Designing a nanobody against the TIR-like domain of ThsB

A binder for this site has to satisfy two kinds of chemistry at once. The target, the Thoeris protein ThsB TIR-like domain-containing protein, presents a tryptophan and tyrosines among asparagines, glutamines and charged residues. The rings offer surface to pack against, while their polar neighbours need hydrogen-bond partners to replace any water they lose.

Target sequence: MSRNVFFSFHYGRDAWRASQVRNCGITKERNARGYIDAVAWEEVKKKGDKAVKDWINNQLKGTSVTVVLIGKETSERKYVKYEIEQSYKKGNGIIGIYINDLKDQNGEVDHQGKNPFETCMVDRYGKKIPLPNRYKVYDWIKEDGYNNFPKWIEAAAVQSR

Starting nanobody (VHH): QVQLQESGGGLVQAGGSLRLSCTTSGFTSDNAALSWFRQAPGEEREFVGAILRIGGFTYYADSVKGRFTISRDNAKNTFYLQMNSLKTEDTAVYYCAAMDINNKGRLKPSNFDYWGQGTQVTVSS

Structure prediction before any mutation:
Amino acid sequence: MSRNVFFSFHYGRDAWRASQVRNCGITKERNARGYIDAVAWEEVKKKGDKAVKDWINNQLKGTSVTVVLIGKETSERKYVKYEIEQSYKKGNGIIGIYINDLKDQNGEVDHQGKNPFETCMVDRYGKKIPLPNRYKVYDWIKEDGYNNFPKWIEAAAVQSR
Amino acid sequence: QVQLQESGGGLVQAGGSLRLSCTTSGFTSDNAALSWFRQAPGEEREFVGAILRIGGFTYYADSVKGRFTISRDNAKNTFYLQMNSLKTEDTAVYYCAAMDINNKGRLKPSNFDYWGQGTQVTVSS
């Protein structure tokens, strides 16, 4: 079964951890989206908030599952809530994965960050409401993400229907 | 069958600039760290900096931060080290190296699978 997956993560803090997740067992049948070249990212940011949001919307096109990689500061990212909101509106399966116990490029783990789903609001019928669904949040290390990630993706895709 | 080859080394005056290139062949990992290391006579091999093949995120040793810049051209299978404001302490043999990011976890020499043969950089006072 082929699925495109959107990854939401803190580029400055968690790129090394996110690379380990992306490479851990995602088959050629699943394309990772939500990655951007660092130079291109600086150019998008310079164009302002709308350009960043347009890039996010474009990266979400054709995806069926959104994975929020939760590091120490992920819930504090300016655009994490927008990515979750747009994933909800699109009807994607949505899951979170704590990645703080994956080692960074210096071999260091990080403190667990807050669950961004707990404070995220979405627009419905002109009102801001809490997310109506409880999305599953896994822990990469404690729940053996290396072997189970494909199962988590498929479960999320099925449940979003 | 993976080969890495450095070029661009040489002699430069302190305060000057130099650009090193590393061409890779046979290395097909999409999820790789492409790195520069250096080694002065009688010293251990030292991390200089790295760039991720996907995403282009960079990491630098504190001793070179703000003076050195790593970039890559994936279409040419080449990555670069731009060295500015060179100091005599930067004199060393510079090596390029590559690793698959998989489960290795950190940027240290023992985690790098492939190495170039080195190019000498000498910074004169």

All structures and binding effects described here are predicted by computer, and none has been measured. Residues are numbered sequentially along each chain, without an antibody numbering scheme. Each variant is made from the running best, initially the starting nanobody.

Variant 1. L107K changes a CDR3 leucine that rests against target Trp16 and Gln105 and shares a backbone hydrogen bond with the latter. Computed binding goes up, and this becomes the running best. Lys107 lies against target Asn106, while binder Arg106 gives up its packing on target Asn106 and Gly107 and takes over the leucine's contacts. Binder Ile101 now reaches target Gln20, and binder Asn103 hydrogen-bonds to target Gln20 and Lys103. The benefit probably comes from the loop settling differently.

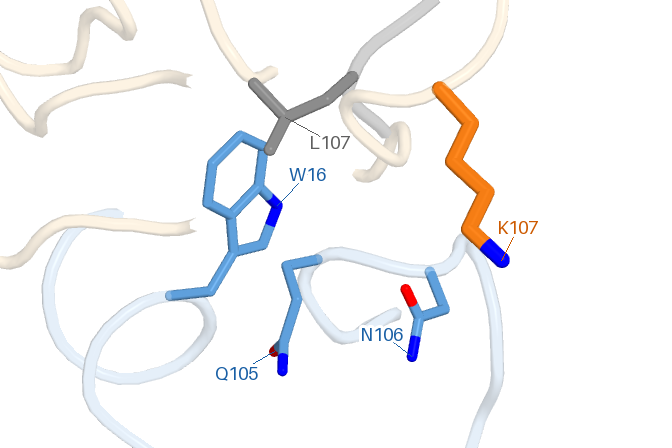
L107K beside target Trp16, Gln105 and Asn106, with the old side chain gray, the new one orange and target residues blue. These views use one predicted model apiece and draw its polar contacts as dashes; some don't hold up in repeat predictions, and the text doesn't count them.

Variant 2. N31H replaces a CDR1 asparagine that hydrogen-bonds to target Ser19 and touches Asn23. The variant ranks far lower, with no reliable placement on the target. The small amide may fit this polar spot in a way a ring cannot.

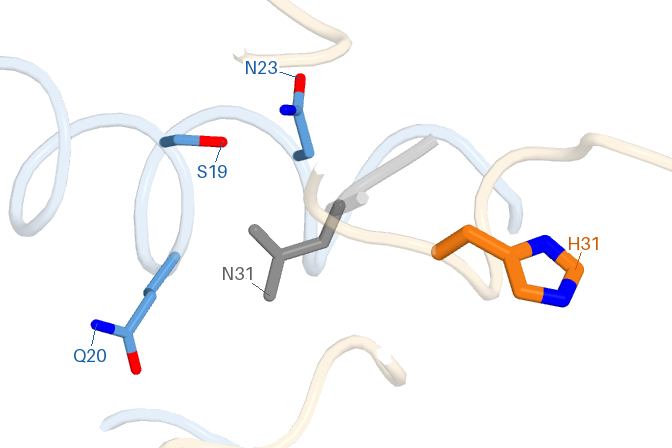
N31H overlaid on the earlier pose, with target Ser19, Gln20 and Asn23.

Variant 3. G56M/Y59K alters CDR2, where Gly56 grazes target Ala38, and Tyr59 lies against target Trp16 and Gln105 while hydrogen-bonding to the tryptophan's backbone. The pair is expected to hurt badly, and no convincing complex emerges. Either added bulk at 56 or the lost ring at 59 could be responsible.

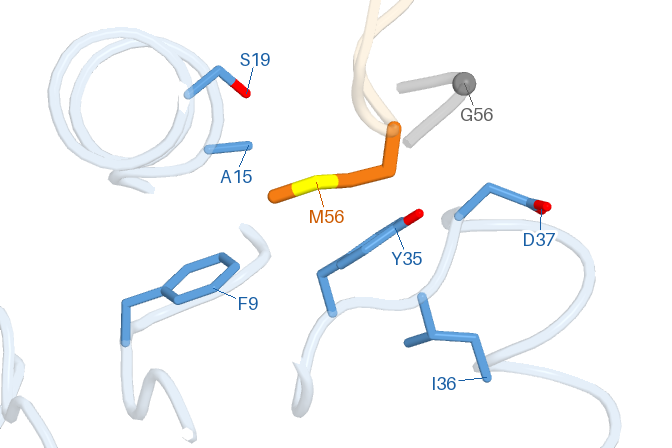
G56M with nearby target residues, including Ala15, Ser19 and Tyr35.

Variant 4. K107Y puts an aromatic ring in place of the lysine that touches target Asn106. Computed binding drops sharply, and the nanobody's position becomes uncertain. A rigid ring may disturb the CDR3 arrangement that flexible lysine allows.

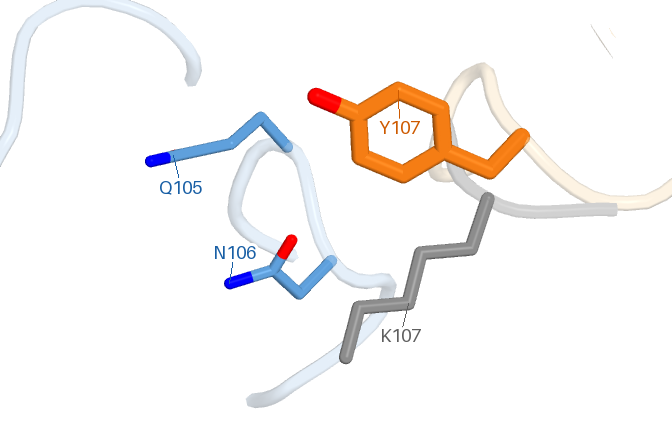
K107Y with target Gln105 and Asn106.

Variant 5. A33F enlarges a CDR1 alanine whose methyl group meets target Trp16. It ranks far below the running best and has no dependable pose. Aromatic rings often pair well, but there is probably too little room for another here.

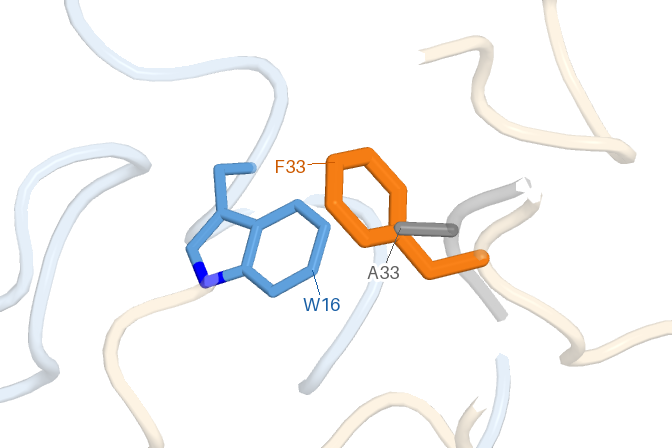
A33F with target Trp16.

Variant 6. G55D adds an acidic side chain to a CDR2 glycine whose backbone hydrogen-bonds to that of target Ala38. The mutation is expected to hurt greatly, leaving no well-defined complex. Such a close backbone approach may need glycine, and target Asp37 could also repel the new charge.

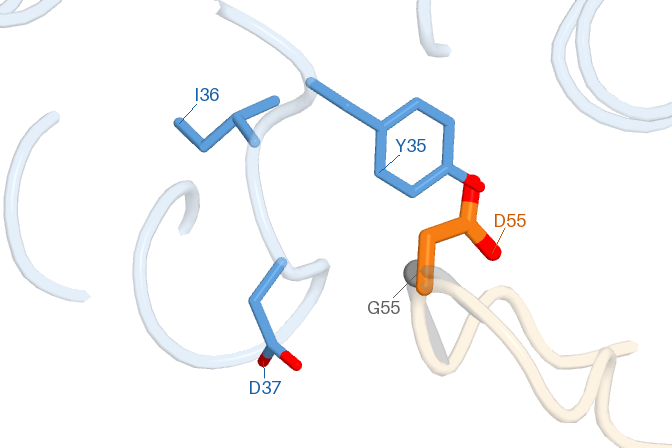
G55D overlaid on the earlier pose, with target Tyr35, Ile36 and Asp37.

Variant 7. I54F/Y59S changes a CDR2 isoleucine that skims target Arg22, Asn23 and Tyr35, along with the tyrosine against target Trp16 and Gln105. Computed binding falls steeply, and the pose is unresolved. Removing the tyrosine ring is a plausible cause, though the phenylalanine's effect cannot be separated from it.

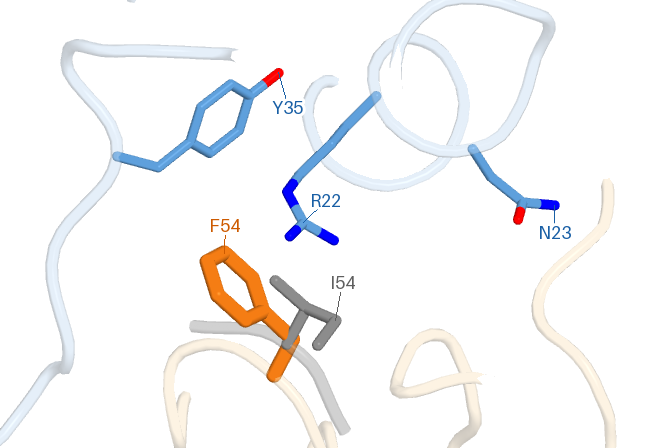
I54F with target Arg22, Asn23 and Tyr35.

Variant 8. N31L swaps the amide that contacts target Ser19 and Asn23 for a hydrocarbon of similar size. This variant ranks lower. Leu31 finds no lasting partner and the nanobody shifts, bringing its Phe47 to target Gln105 and its Ala50 to target Trp16. Binder Ile101 leaves target Trp16 and Gln20 for Asn23, and binder Arg72 loses its salt bridge to target Asp37. Together with N31H, this suggests that both asparagine's shape and its hydrogen bonding matter.

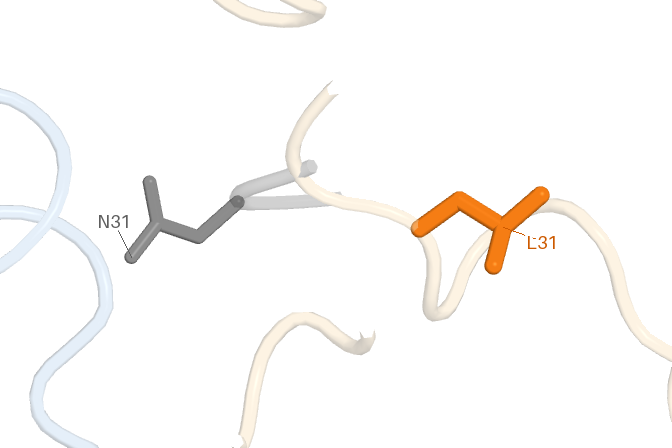
N31L with the old binder overlaid on the new pose and no target residue near enough to draw.

Variant 9. I54M puts a flexible side chain where isoleucine lightly brushes target Arg22, Asn23 and Tyr35. Computed binding is about unchanged, so the running best keeps isoleucine. Methionine does settle against target Tyr35, but that contact apparently brings little net benefit.

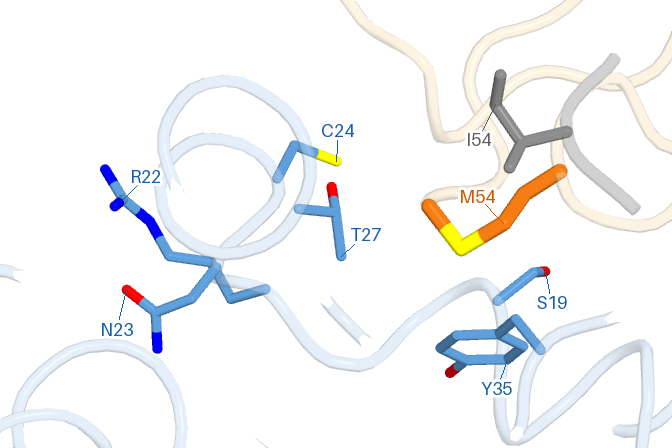
I54M with nearby target residues, including Arg22, Asn23 and Tyr35.

Variant 10. A33Y/N103Q enlarges the alanine beside target Trp16 and lengthens a CDR3 asparagine. That asparagine touches target Leu102 and Lys103, hydrogen-bonds to the lysine's backbone, and uses its own backbone to bond with target Gln20. The pair ranks far lower and cannot be placed with confidence. Crowding at 33 would echo A33F, but either mutation may contribute.

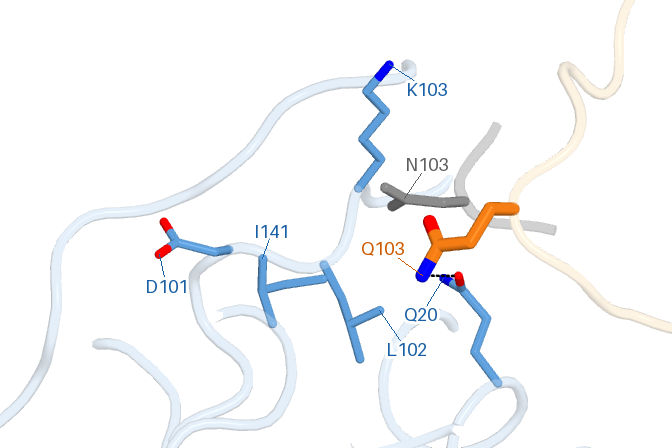
N103Q with nearby target residues, including Gln20, Leu102 and Lys103.

Variant 11. N103E changes only that asparagine, the partner of target Gln20, Leu102 and Lys103. Computed binding goes far down, with no trustworthy pose. Glutamate is longer and its side chain cannot donate a hydrogen bond, so it probably fails to engage the target backbone. Its charge may also sit poorly near target Asp101.

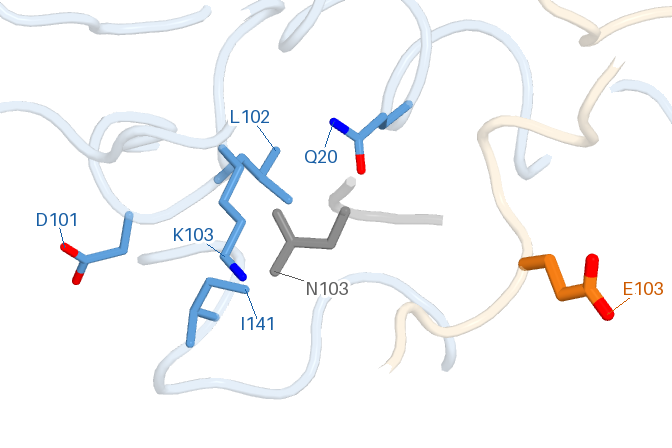
N103E overlaid on the earlier pose, with target residues including Gln20, Asp101 and Lys103.

Variant 12. Y59T exchanges the tyrosine against target Trp16 and Gln105 for a smaller hydroxyl-bearing residue. It is expected to hurt severely, and no clear binding mode remains. Threonine is probably too short to supply the same packing or hydrogen bond. Losing this tyrosine could therefore be enough to explain variants 3 and 7.

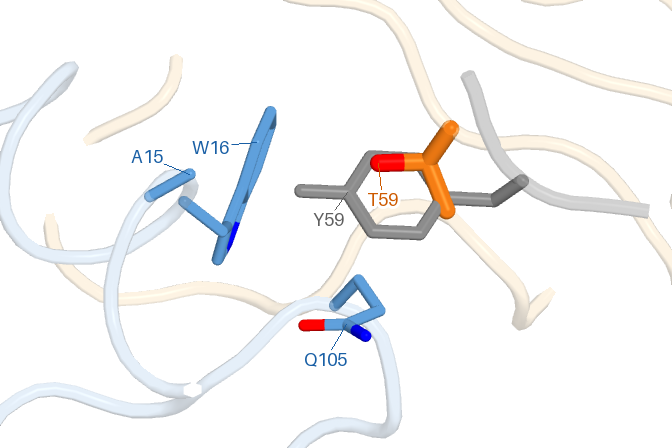
Y59T with target Ala15, Trp16 and Gln105.

Variant 13. I101T makes the CDR3 residue touching target Trp16 and Gln20 smaller and more polar. The variant ranks much lower, and its docking is uncertain. Threonine keeps isoleucine's branching, so the missing ingredient is likely nonpolar surface against the tryptophan.

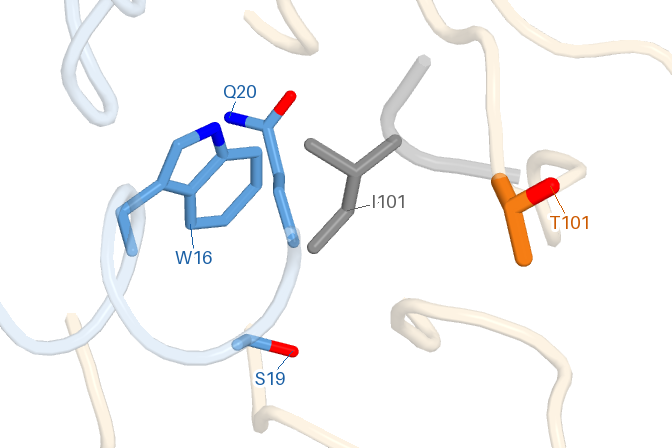
I101T overlaid on the earlier pose, with target Trp16, Ser19 and Gln20.

Variant 14. R106K replaces a CDR3 arginine that lies along target Trp16 and Gln105, pairs backbones with Gln105 and hydrogen-bonds to target Asn106. Computed binding plunges, and no reliable pose is found. Keeping the positive charge is evidently insufficient. Lysine's more concentrated charge may be harder to accommodate in this packed spot.

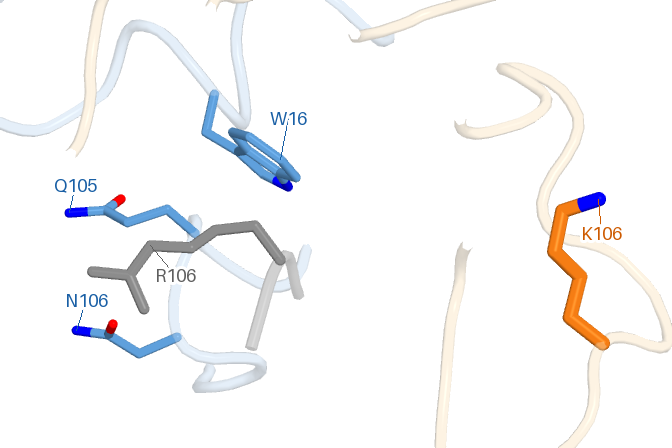
R106K overlaid on the earlier pose, with target Trp16, Gln105 and Asn106.

Variant 15. S29F/F112Y changes a CDR1 serine and a CDR3 phenylalanine, neither in consistent contact with the target. The pair ranks higher, and both mutations join the running best. The new residues make no steady contact either. Elsewhere, binder Ile54 meets target Asn23 and binder Arg106 adds a hydrogen bond to the backbone of target Gln105, while binder Arg72 loses its salt bridge to target Asp37. An indirect effect on loop shape is possible, but the contacts do not clearly explain the gain or assign it to either mutation.

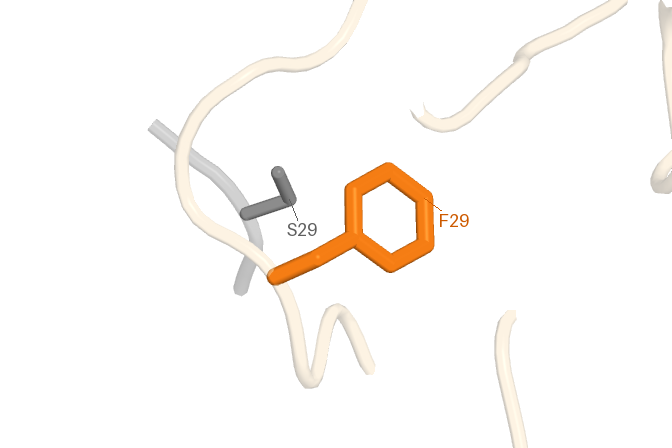
S29F, with no target residue near enough to draw.

Variant 16. D30K reverses the charge of a CDR1 aspartate that forms a salt bridge with target Lys28. It ranks about level with the running best and is not kept. Lys30 hydrogen-bonds to the backbone of target Ile26, while target Asn23 gains a bond with binder Asn31 and loses its packing with binder Ile54. These exchanges seem to cancel.

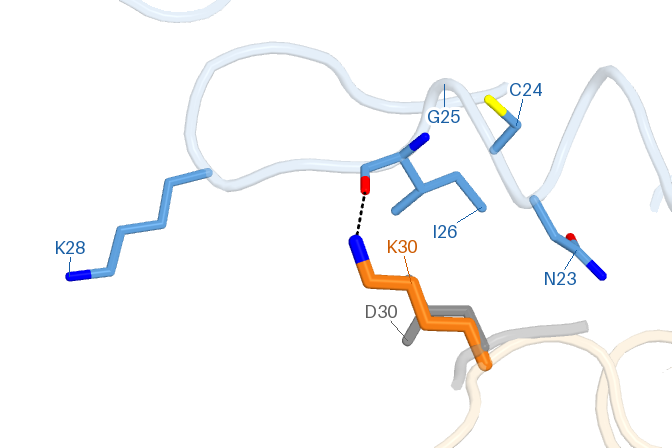
D30K with nearby target residues, including Asn23, Ile26 and Lys28.

Variant 17. R106M puts an uncharged residue in place of the arginine that lies against target Trp16 and Gln105 and hydrogen-bonds to target Gln105 and Asn106. The mutation is expected to help and is carried forward. Met106 keeps the packing and the backbone pairing, though arginine's side-chain bonds are gone. Binder Lys107 now hydrogen-bonds to target Asn106, and binder Asn31 adds bonds to target Asn23 and the Ser19 backbone. Set beside R106K, this suggests that the position suits a long nonpolar chain with no charge to bury.

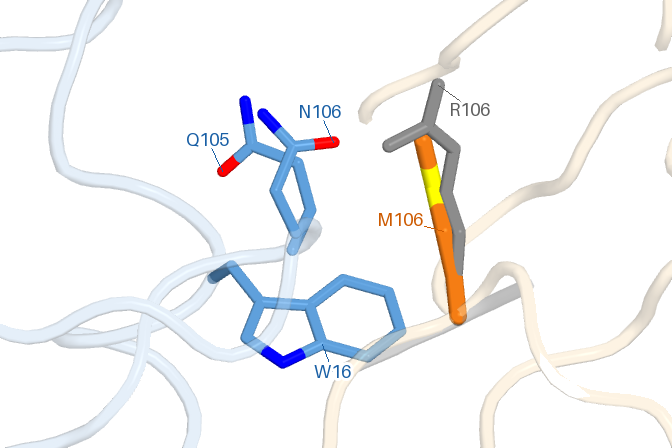
R106M with target Trp16, Gln105 and Asn106.

Variant 18. A33K gives the alanine against target Trp16 a long, charged side chain. Computed binding goes down, so alanine stays. Lys33 still touches the tryptophan, and binder Leu52 and Ile54 reach target Ser19 and Arg22, respectively. Binder Asn31, however, loses its hold on Ser19 while gaining a backbone bond to target Asn23. Lysine can perhaps bend where phenylalanine cannot, but still displaces CDR1.

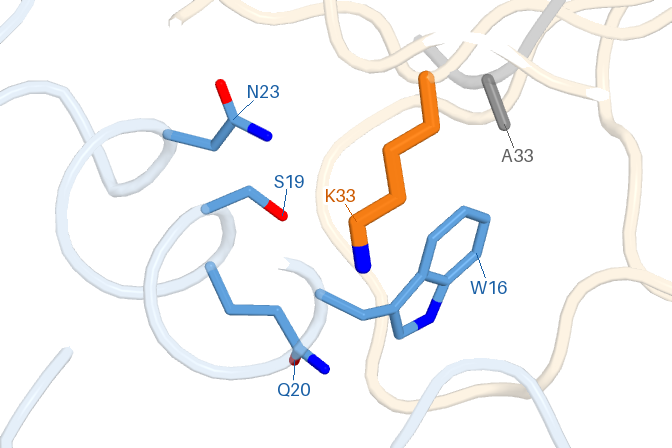
A33K with target Trp16, Ser19, Gln20 and Asn23.

The overall best is variant 17, which carries S29F/R106M/L107K/F112Y. It ranks far higher than the starting nanobody, and its interface is predicted with confidence.

Final sequence: QVQLQESGGGLVQAGGSLRLSCTTSGFTFDNAALSWFRQAPGEEREFVGAILRIGGFTYYADSVKGRFTISRDNAKNTFYLQMNSLKTEDTAVYYCAAMDINNKGMKKPSNYDYWGQGTQVTVSS

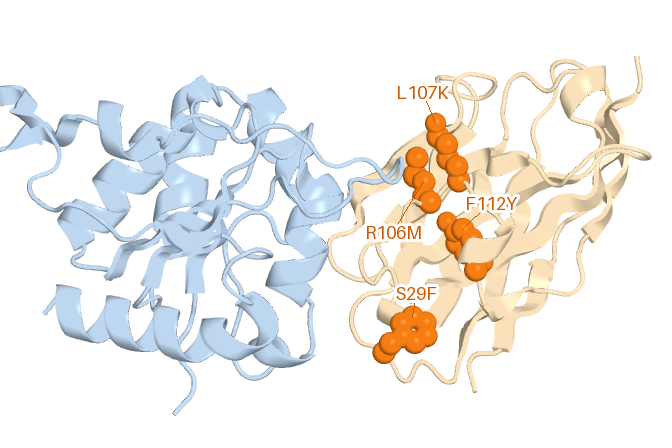
The final complex, with the target pale blue, the binder pale orange and side chains that differ from the start shown as orange spheres.

The predictions favor a binder that surrounds target Trp16 with closely fitted, largely nonpolar side chains: small Ala33, aromatic Tyr59, and Leu52, Ile101 and Met106. Binder Phe57 extends that packing to target Tyr11, Ala15 and Ala38, although neither it nor Leu52 is varied here.

Around this core, they favor short amides and backbone hydrogen bonds. Binder Asn31 engages target Ser19 and Asn23, and binder Asn103 engages target Gln20 and Lys103. Binder Gly55 and Met106 pair backbones with target Ala38 and Gln105, and a flexible Lys107 reaches target Asn106. The salt bridges from binder Asp30 and Arg72 appear dispensable, and position 54 accepts methionine as well as isoleucine.

For predicted binding, the binder changes to avoid are added bulk at 33, a smaller polar residue at 59 or 101, an acid at 55 or 103, histidine or leucine at 31, lysine at 106 and tyrosine at 107.